Side-chain changes in a nanobody designed against a Bacillales phosphoesterase

Target, a phosphoesterase from Bacillales: MKLVIMSDTHGNTTLIEQIKEQYADATFIHCGDSELQHNMSVLEDIHIVRGNCDMDCELPDEKVIELGQTKILVVHGHYHHVDRTPLNLVYRAKELGATIVCFGHTHIAGAEWIDDVLLINPGSLTSSRSAYKESYAVAVYEEQWHVQFINVNGEKKR

Starting nanobody, numbered sequentially along the chain: QVQLVESGGGLVQAGGSLRLSCAASGSISRFPEMGWYRQAPGKQREVVATSLFEEVTTYADSVKGRFTISRDNDKNTVDLQMNNLKPEDTADYYCRAERFTGVTETEEYWGQGTQVTVSS

Folding the sequences together gives this model.
Amino acid sequence: MKLVIMSDTHGNTTLIEQIKEQYADATFIHCGDSELQHNMSVLEDIHIVRGNCDMDCELPDEKVIELGQTKILVVHGHYHHVDRTPLNLVYRAKELGATIVCFGHTHIAGAEWIDDVLLINPGSLTSSRSAYKESYAVAVYEEQWHVQFINVNGEKKR
Amino acid sequence: QVQLVESGGGLVQAGGSLRLSCAASGSISRFPEMGWYRQAPGKQREVVATSLFEEVTTYADSVKGRFTISRDNDKNTVDLQMNNLKPEDTADYYCRAERFTGVTETEEYWGQGTQVTVSS
Repeated sequence: MKLVIMSDTHGNTTLIEQIKEQYADATFIHCGDSELQHNMSVLEDIHIVRGNCDMDCELPDEKVIELGQTKILVVHGHYHHVDRTPLNLVYRAKELGATIVCFGHTHIAGAEWIDDVLLINPGSLTSSRSAYKESYAVAVYEEQWHVQFINVNGEKKR
Repeated sequence: QVQLVESGGGLVQAGGSLRLSCAASGSISRFPEMGWYRQAPGKQREVVATSLFEEVTTYADSVKGRFTISRDNDKNTVDLQMNNLKPEDTADYYCRAERFTGVTETEEYWGQGTQVTVSS
């Protein structure tokens, strides 16, 4: 089971397409601020939500993905005040029975467990605020969940 | 513990080809990254090629177009096909793998190496 998670792409379609082409058997997730329209072909087969910079109201504010026994919450995080606290994400995940939350907004890549919920921010694919470079995340299940951050050139980010 | 065993090294003339193989053994399952590194005498070890999640490959500029990395998850092997070999490719070649130990933390493993000598 493999998740490819991106966020905060701010109008870029080329990087989304490049990542989709690299991964054959993955669930693609976009945590919002795409600044794209929901019906664009680049967004096909991507689980995507609306961020604070998205004008298209057909994008959902929240999405729940069920993969086997795993339930994944996808939100942008702006309504959850993720720039101040992760706890609203954890509370929402528990309400829904989700054990993974994918979110964006801050442009800061990171992954952490809080209680029984794994929070994943892939960073921004186009405008990172992390000390390193623009990134996306790959999450895999190997006896437990693991997360690797990757810049757009295929270099690992730790 | 994971053990990595390289094979396929040897002496070859410039312009020739070799295929290196790395077999992973022990209680292994899946590695996010496997790759090949090399070290010439008196020089620092350098990356040659990497395979990340079986889908993202990288190559050192000096070997692009000549070397090809491939993984076989059924055999737990990673191979390096080396074509059009040059004397400057002479080095000890090492297999490296990373295994996750936490949500983002990893532990690396190295093989003992296999010698490649390219004669002019």

All structures and effects on binding below were computed, so they are plausible estimates rather than measurements.

1. The first variant was P32L/T58H/V103L. In the starting binder, Pro32 in CDR1 had no lasting contact, and Thr58 in CDR2 grazed target Gly154. Val103 in CDR3 lay against target Leu118 and shared a backbone hydrogen bond with target Val147. Against the starting design, the variant likely won on binding, and it became the reference, the design on which further changes were made. Leu32 reached target Gln148 and Lys156, while His58 found no steady partner. Leu103 kept the valine's contacts and added target Ala111 and Glu112. The leucines may have buried more surface, though no change was tested alone.

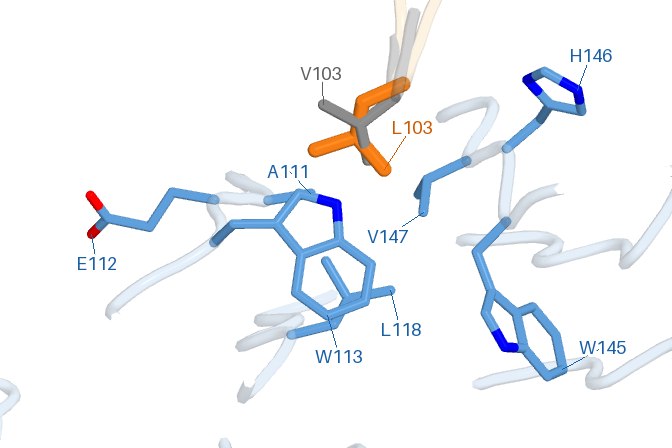
V103L, with the old side chain in gray, the new one in orange, and target residues including Ala111, Glu112, Leu118 and Val147 in blue. Throughout, dashed lines are the polar contacts of just the one model drawn; only those that persist from model to model count as bonds in the text.

2. F100W enlarged a CDR3 ring that rested on target His146, Val147 and Gln148. The prediction suggested essentially unchanged binding, and the reference kept Phe100. Tryptophan touched the same residues, so phenylalanine probably already covered the useful surface of this strand.

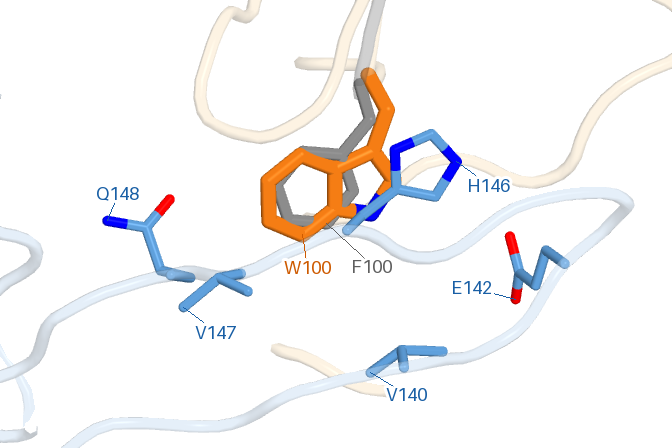
F100W beside target His146, Val147 and Gln148.

3. R30K exchanged one positive side chain for another in CDR1, where Arg30 only brushed target Glu142. Carrying R30K, the binder was predicted to bind much like the reference, and the change was dropped. Lysine's contact with that glutamate was just as faint, which suggested that the choice of basic residue mattered little here.

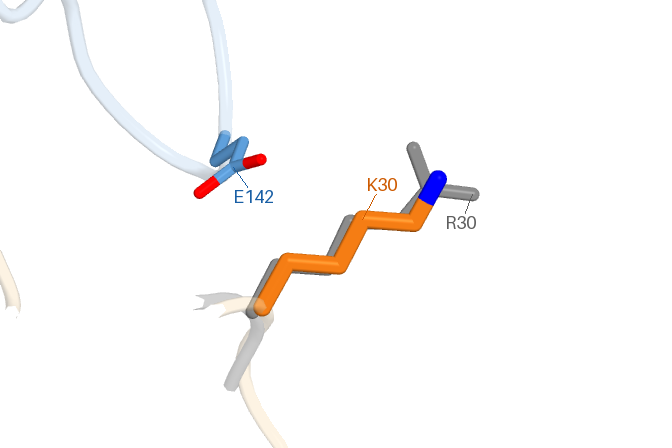
R30K near target Glu142.

4. L32F put an aromatic ring where the binder's leucine met target Gln148 and Lys156. Under L32F, the modelled interface became neither clearly stronger nor weaker, so Leu32 stayed. Phenylalanine kept both partners, while binder Thr104 lost contact with target Val147. The extra bulk apparently brought no net benefit.

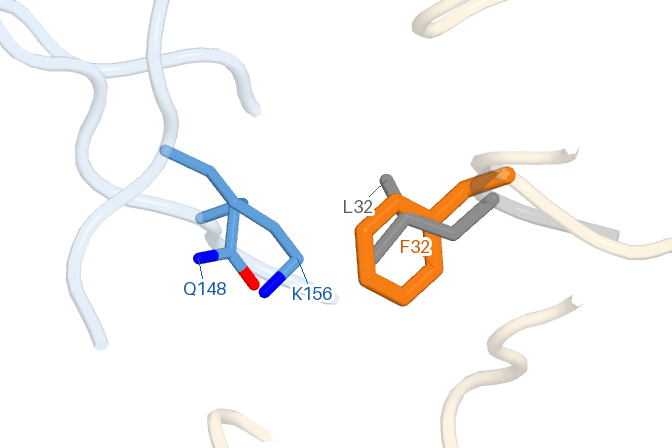
L32F with target Gln148 and Lys156.

5. E98D shortened a CDR3 side chain that formed salt bridges with target Lys156 and Arg158. The change likely favored complex formation, and this variant, which also carried P32L/T58H/V103L, became the reference. Asp98 bridged only to target Lys156. In CDR2, however, Val56 now touched target Gly154, and His58 lay against target Glu155 and hydrogen-bonded to it. The shorter acid may have let the binder settle closer to this target loop, a gain that could outweigh a lost salt bridge.

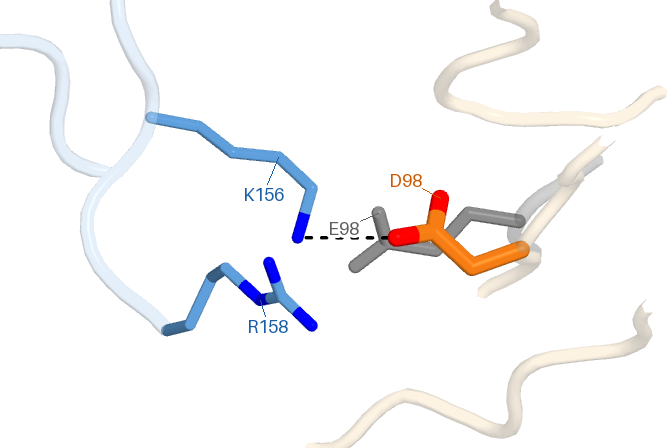
E98D with target Lys156 and Arg158.

6. D98W/F100N/L103S altered CDR3 at Asp98, which paired with target Lys156; Phe100, which covered target His146 to Gln148; and Leu103, which sat against target Ala111, Glu112 and Leu118. Against the reference, the variant likely lost heavily on binding and was discarded. It could not be placed reliably on the target, so its contacts were unknown. Removing a salt bridge while making two hydrophobic side chains polar plausibly stripped the loop of its anchors, but the individual costs could not be separated.

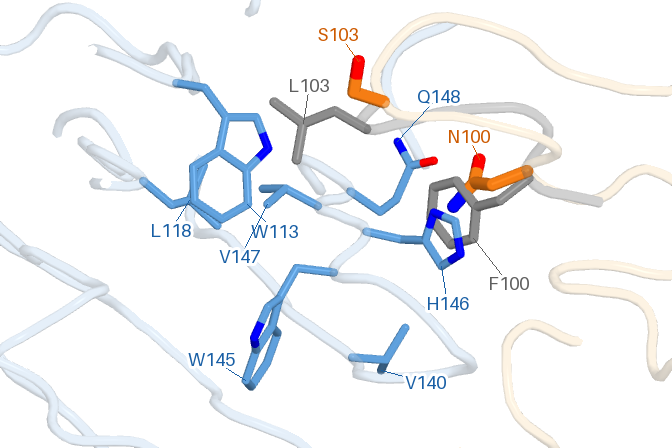
L103S and F100N laid onto the reference pose, near target Leu118, His146, Val147 and Gln148.

7. E33D/T104V/E105S changed binder Glu33, which leaned on target Lys156; Thr104, which touched target Val147; and Glu105, which had no regular partner. Modelling suggested far poorer binding, and the reference stood. No trustworthy arrangement of the complex emerged. A shorter acid, a missing hydroxyl or a lost negative charge could each have contributed.

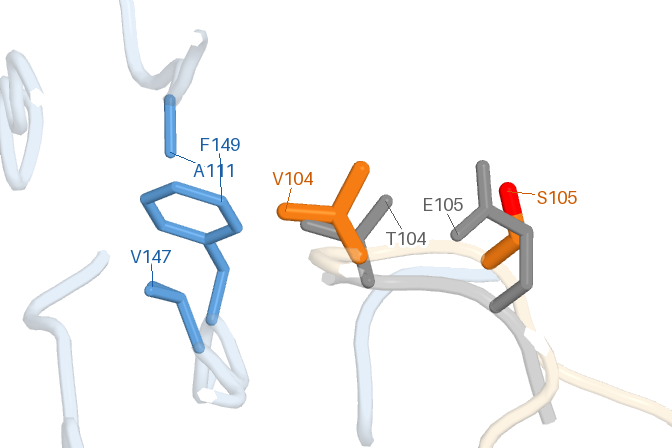
T104V and E105S with target Ala111, Val147 and Phe149.

8. T104W replaced the binder's small threonine next to target Val147 with the largest side chain. With this change, the binder was expected to bind far worse than the reference, so Thr104 remained. The bound position was too uncertain to read contacts from. An indole may simply not fit so close to the backbone pairing between CDR3 and the target strand.

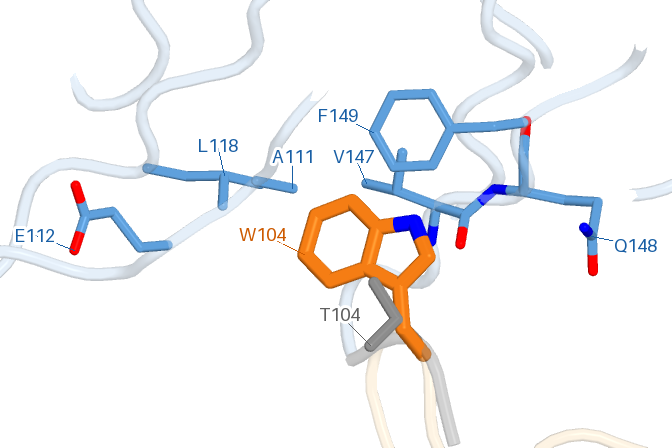
T104W superimposed on the reference pose, among target Ala111, Leu118, Val147 and Phe149.

9. E33W swapped the CDR1 glutamate lying against target Lys156 for a large neutral ring. The predicted interface became much weaker, and the change was rejected. Trp33 still touched the lysine, which also gained packing from binder Asp98 and a hydrogen bond from binder Thr106. In CDR2, though, Leu52, Phe53 and Val56 lost their respective contacts with target Lys156, Ile150 and Gly154. Both the missing charge and displacement by the ring were possible causes.

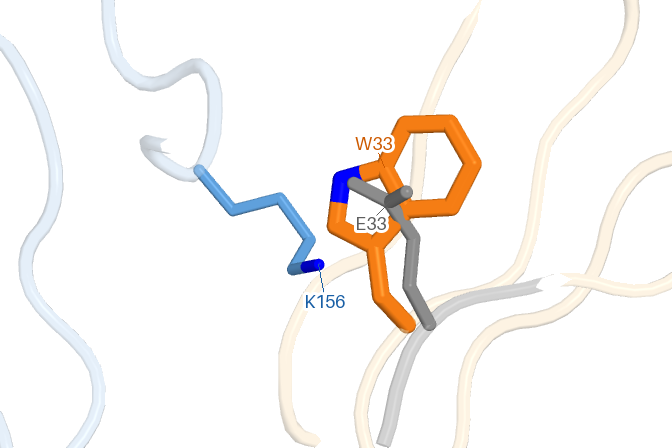
E33W beside target Lys156.

10. L52S put a small polar residue in CDR2, where leucine had nestled against target Ile150 and Lys156. The change likely disfavored complex formation strongly and was not kept. The prediction gave no dependable binding geometry. Leucine can shield both an isoleucine and the hydrocarbon stem of a lysine, and serine was probably too short and polar to do so.

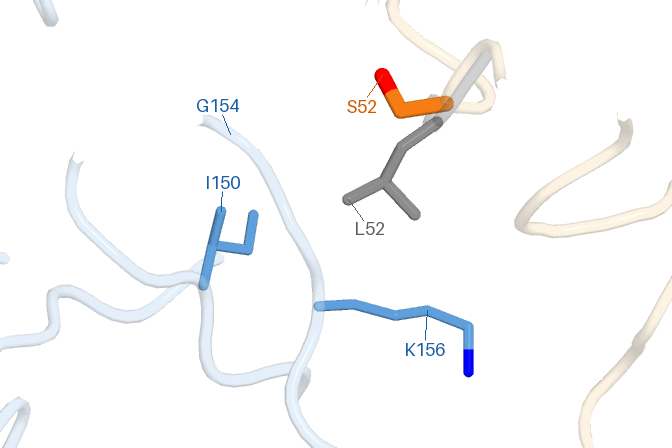
L52S laid onto the reference pose, with target Ile150, Gly154 and Lys156.

11. E33V returned to the binder glutamate beside target Lys156, this time with a small hydrophobic replacement. Compared with the reference, it likely lost on binding by a wide margin, and Glu33 stayed. Val33 still touched the lysine, and binder Thr106 hydrogen-bonded to that lysine too, while binder Phe100 traded target Val147 for Val140. Since both a small and a large neutral residue fared badly, bulk alone was an unlikely explanation. Negative charge near the lysine probably mattered, even without a direct salt bridge from Glu33 in the reference.

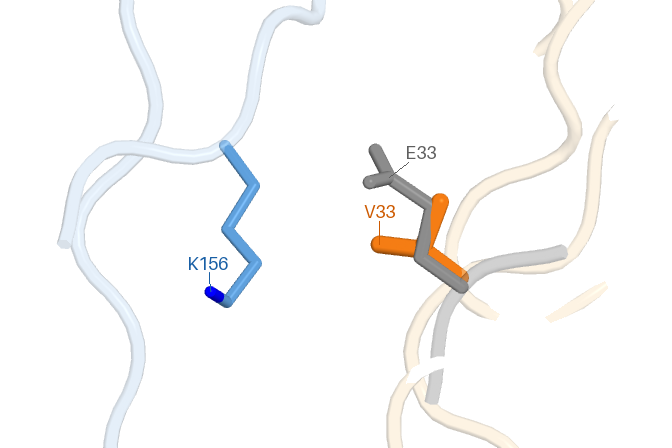
E33V next to target Lys156.

12. E33D/E55V/D98E changed three binder acids. Glu33 and Asp98 both met target Lys156, while Glu55 formed a salt bridge with target Lys2, rested on target Tyr23 and hydrogen-bonded to the backbone of target Ala24. The calculation pointed to much poorer binding, and the reference was retained. Asp33 and Glu98 both formed salt bridges with target Lys156, but Val55 kept only the tyrosine contact. Binder Val56 and His58 also parted from target Gly154 and Glu155, giving up the contacts that had arrived with E98D. The added salt bridge apparently could not offset these losses in CDR2.

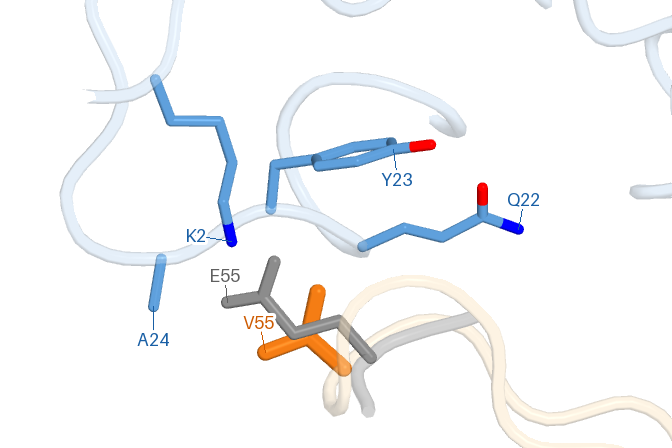
E55V with target Lys2, Gln22, Tyr23 and Ala24.

13. R30K/R96N/F100N involved binder Arg30, in faint contact with target Glu142; Arg96, close to the like charge of target Lys156; and Phe100, on target His146 to Gln148. Carrying these changes, the binder was predicted to bind far less well than the reference, and none was adopted. The nanobody shifted on the target. Lys30 formed a salt bridge with target Glu142, and Asn96 grazed target Lys156. Asn100 touched target Tyr132 and Phe149, with backbone hydrogen bonds to target Gln148 and Phe149. Binder Phe31 and Tyr37 gained contacts too, but Leu32, Glu33 and Leu52 all left target Lys156. The new contacts were presumably a poor exchange for the aromatic ring and the packing around that lysine.

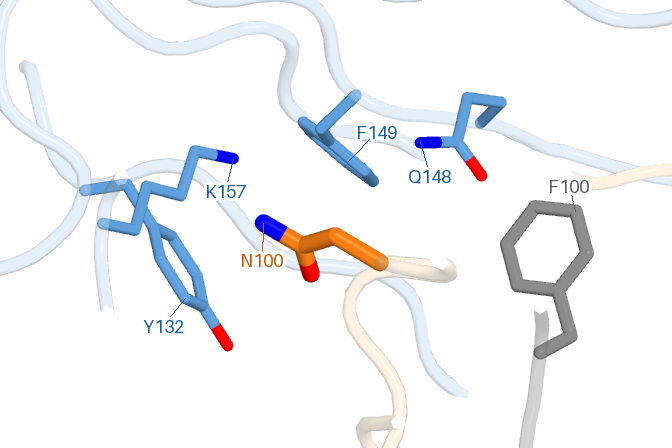
F100N with the reference binder laid onto the new pose, near target Tyr132, Gln148 and Phe149.

14. F53Y/E55D/G102A made three conservative changes. Binder Phe53 lay on target Val138, Val140, Gln148 and Ile150; Glu55 engaged target Lys2, Tyr23 and Ala24; and the backbone of Gly102 hydrogen-bonded to target His146. Under these changes, the computed interface became far weaker, and the variant was set aside. Asp55 and Ala102 preserved the earlier contacts, but Tyr53 held only the two valines, and binder His58 lost target Glu155. A hydroxyl may have been unwelcome on this largely hydrophobic patch, although the shorter acid or the loss of glycine's flexibility could also have been responsible.

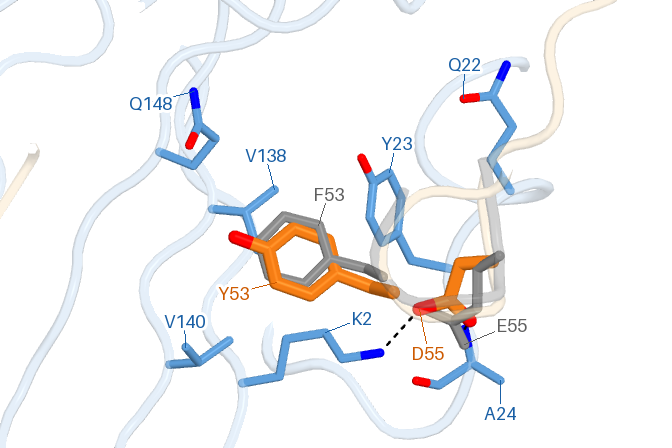
F53Y and E55D with target Lys2, Tyr23, Ala24, Val138, Val140 and Gln148.

15. L103I moved the branch point of the binder side chain that touched target Ala111, Glu112 and Leu118. The change likely disfavored complex formation, so Leu103 was kept. Isoleucine preserved the backbone hydrogen bond with target Val147 but met target Trp113 in place of leucine's partners. Shape seemed to matter as well as hydrophobicity: isoleucine, like the original valine, branches next to the backbone, and neither reached target Ala111 or Glu112.

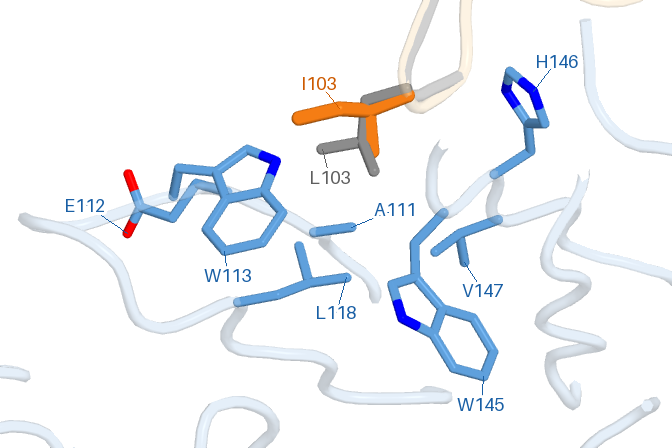
L103I among target Ala111, Glu112, Trp113, Leu118 and Val147.

16. E55D/F100Y/L103K altered the binder's acid paired with target Lys2, its ring on target His146 to Gln148, and its leucine against target Ala111, Glu112 and Leu118. Set against the reference, the variant likely lost badly on binding and went no further. Its placement on the target remained unresolved. Putting a charge into leucine's largely nonpolar site was a plausible cause, though E55D had also appeared in variant 14 and was never tested alone.

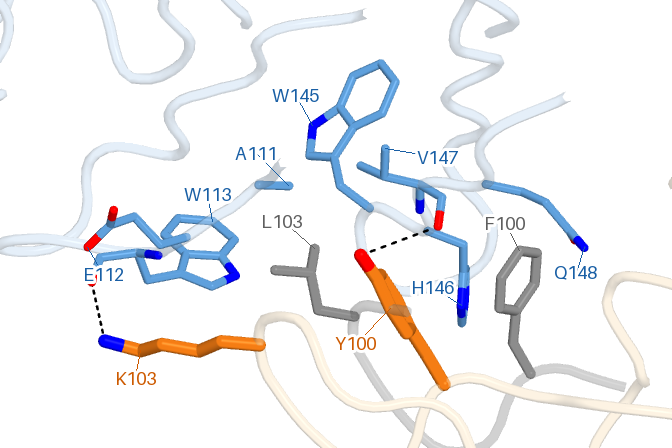
L103K and F100Y near target Ala111, Glu112, His146, Val147 and Gln148.

17. R30S/F100H/T106F replaced binder Arg30 and Thr106, which only skimmed target Glu142 and Lys156 respectively, along with Phe100 on target His146 to Gln148. The prediction indicated much poorer binding, and the reference was unchanged. No convincing bound structure was obtained, so contacts could not explain the result. Histidine may have covered the strand less well, or Phe106 may have crowded the target lysine.

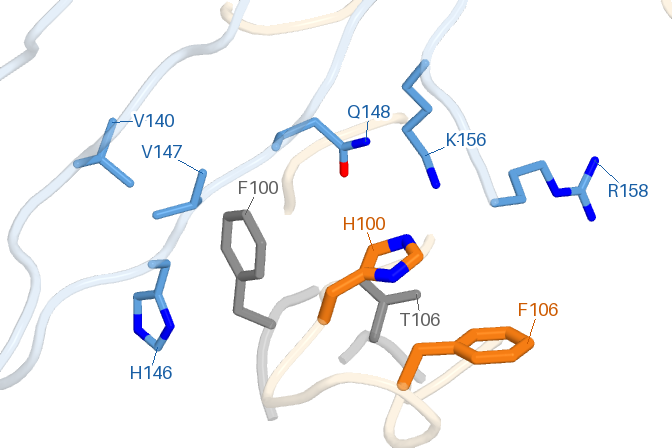
F100H and T106F overlaid on the reference pose, with target His146, Val147, Gln148, Lys156 and Arg158.

The best design overall was variant 5, carrying P32L/T58H/E98D/V103L: QVQLVESGGGLVQAGGSLRLSCAASGSISRFLEMGWYRQAPGKQREVVATSLFEEVTHYADSVKGRFTISRDNDKNTVDLQMNNLKPEDTADYYCRADRFTGLTETEEYWGQGTQVTVSS

It was predicted to bind far better than the starting nanobody, with moderate confidence in the modelled interface.

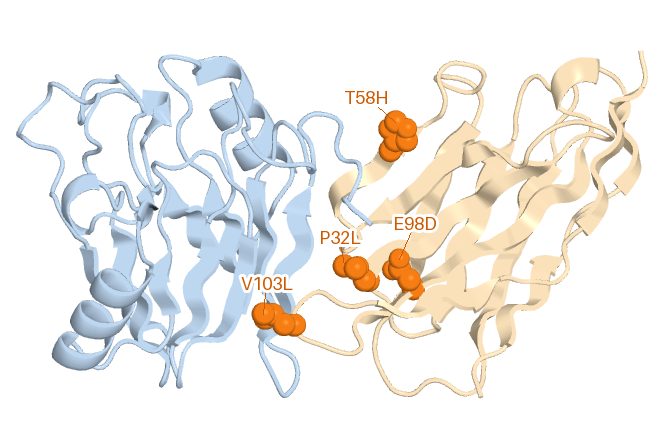
The final complex, with the target in pale blue, the binder in pale orange, and side chains that differ from the start as orange spheres.

Taken together, the predictions favored a binder that laid hydrophobic side chains on the target's strands. Phe53 covered target Val138, Val140, Gln148 and Ile150, and phenylalanine or tryptophan at binder position 100 covered target His146 to Gln148. Leu103 suited target Ala111, Glu112 and Leu118 better than isoleucine did. The backbones of binder Gly102 and Leu103 hydrogen-bonded to target His146 and Val147, with a compact Thr104 alongside.

They also favored surrounding target Lys156 with acids and hydrophobic packing: Glu33, the short Asp98, Leu52, and leucine or phenylalanine at binder position 32. With Asp98 present, binder Val56 and His58 could reach target Gly154 and Glu155, while Glu55 tied CDR2 to target Lys2, Tyr23 and Ala24. Binder position 30 accepted either arginine or lysine.

The clearest things to avoid in the binder, judging from predictions for single changes, were a neutral hydrophobic residue at 33, a small polar one at 52, isoleucine at 103 and great bulk at 104. More polar residues at 53, 100 or 103, and replacements for Glu55, were disfavored too, but were tried only in combinations, so that advice is less certain.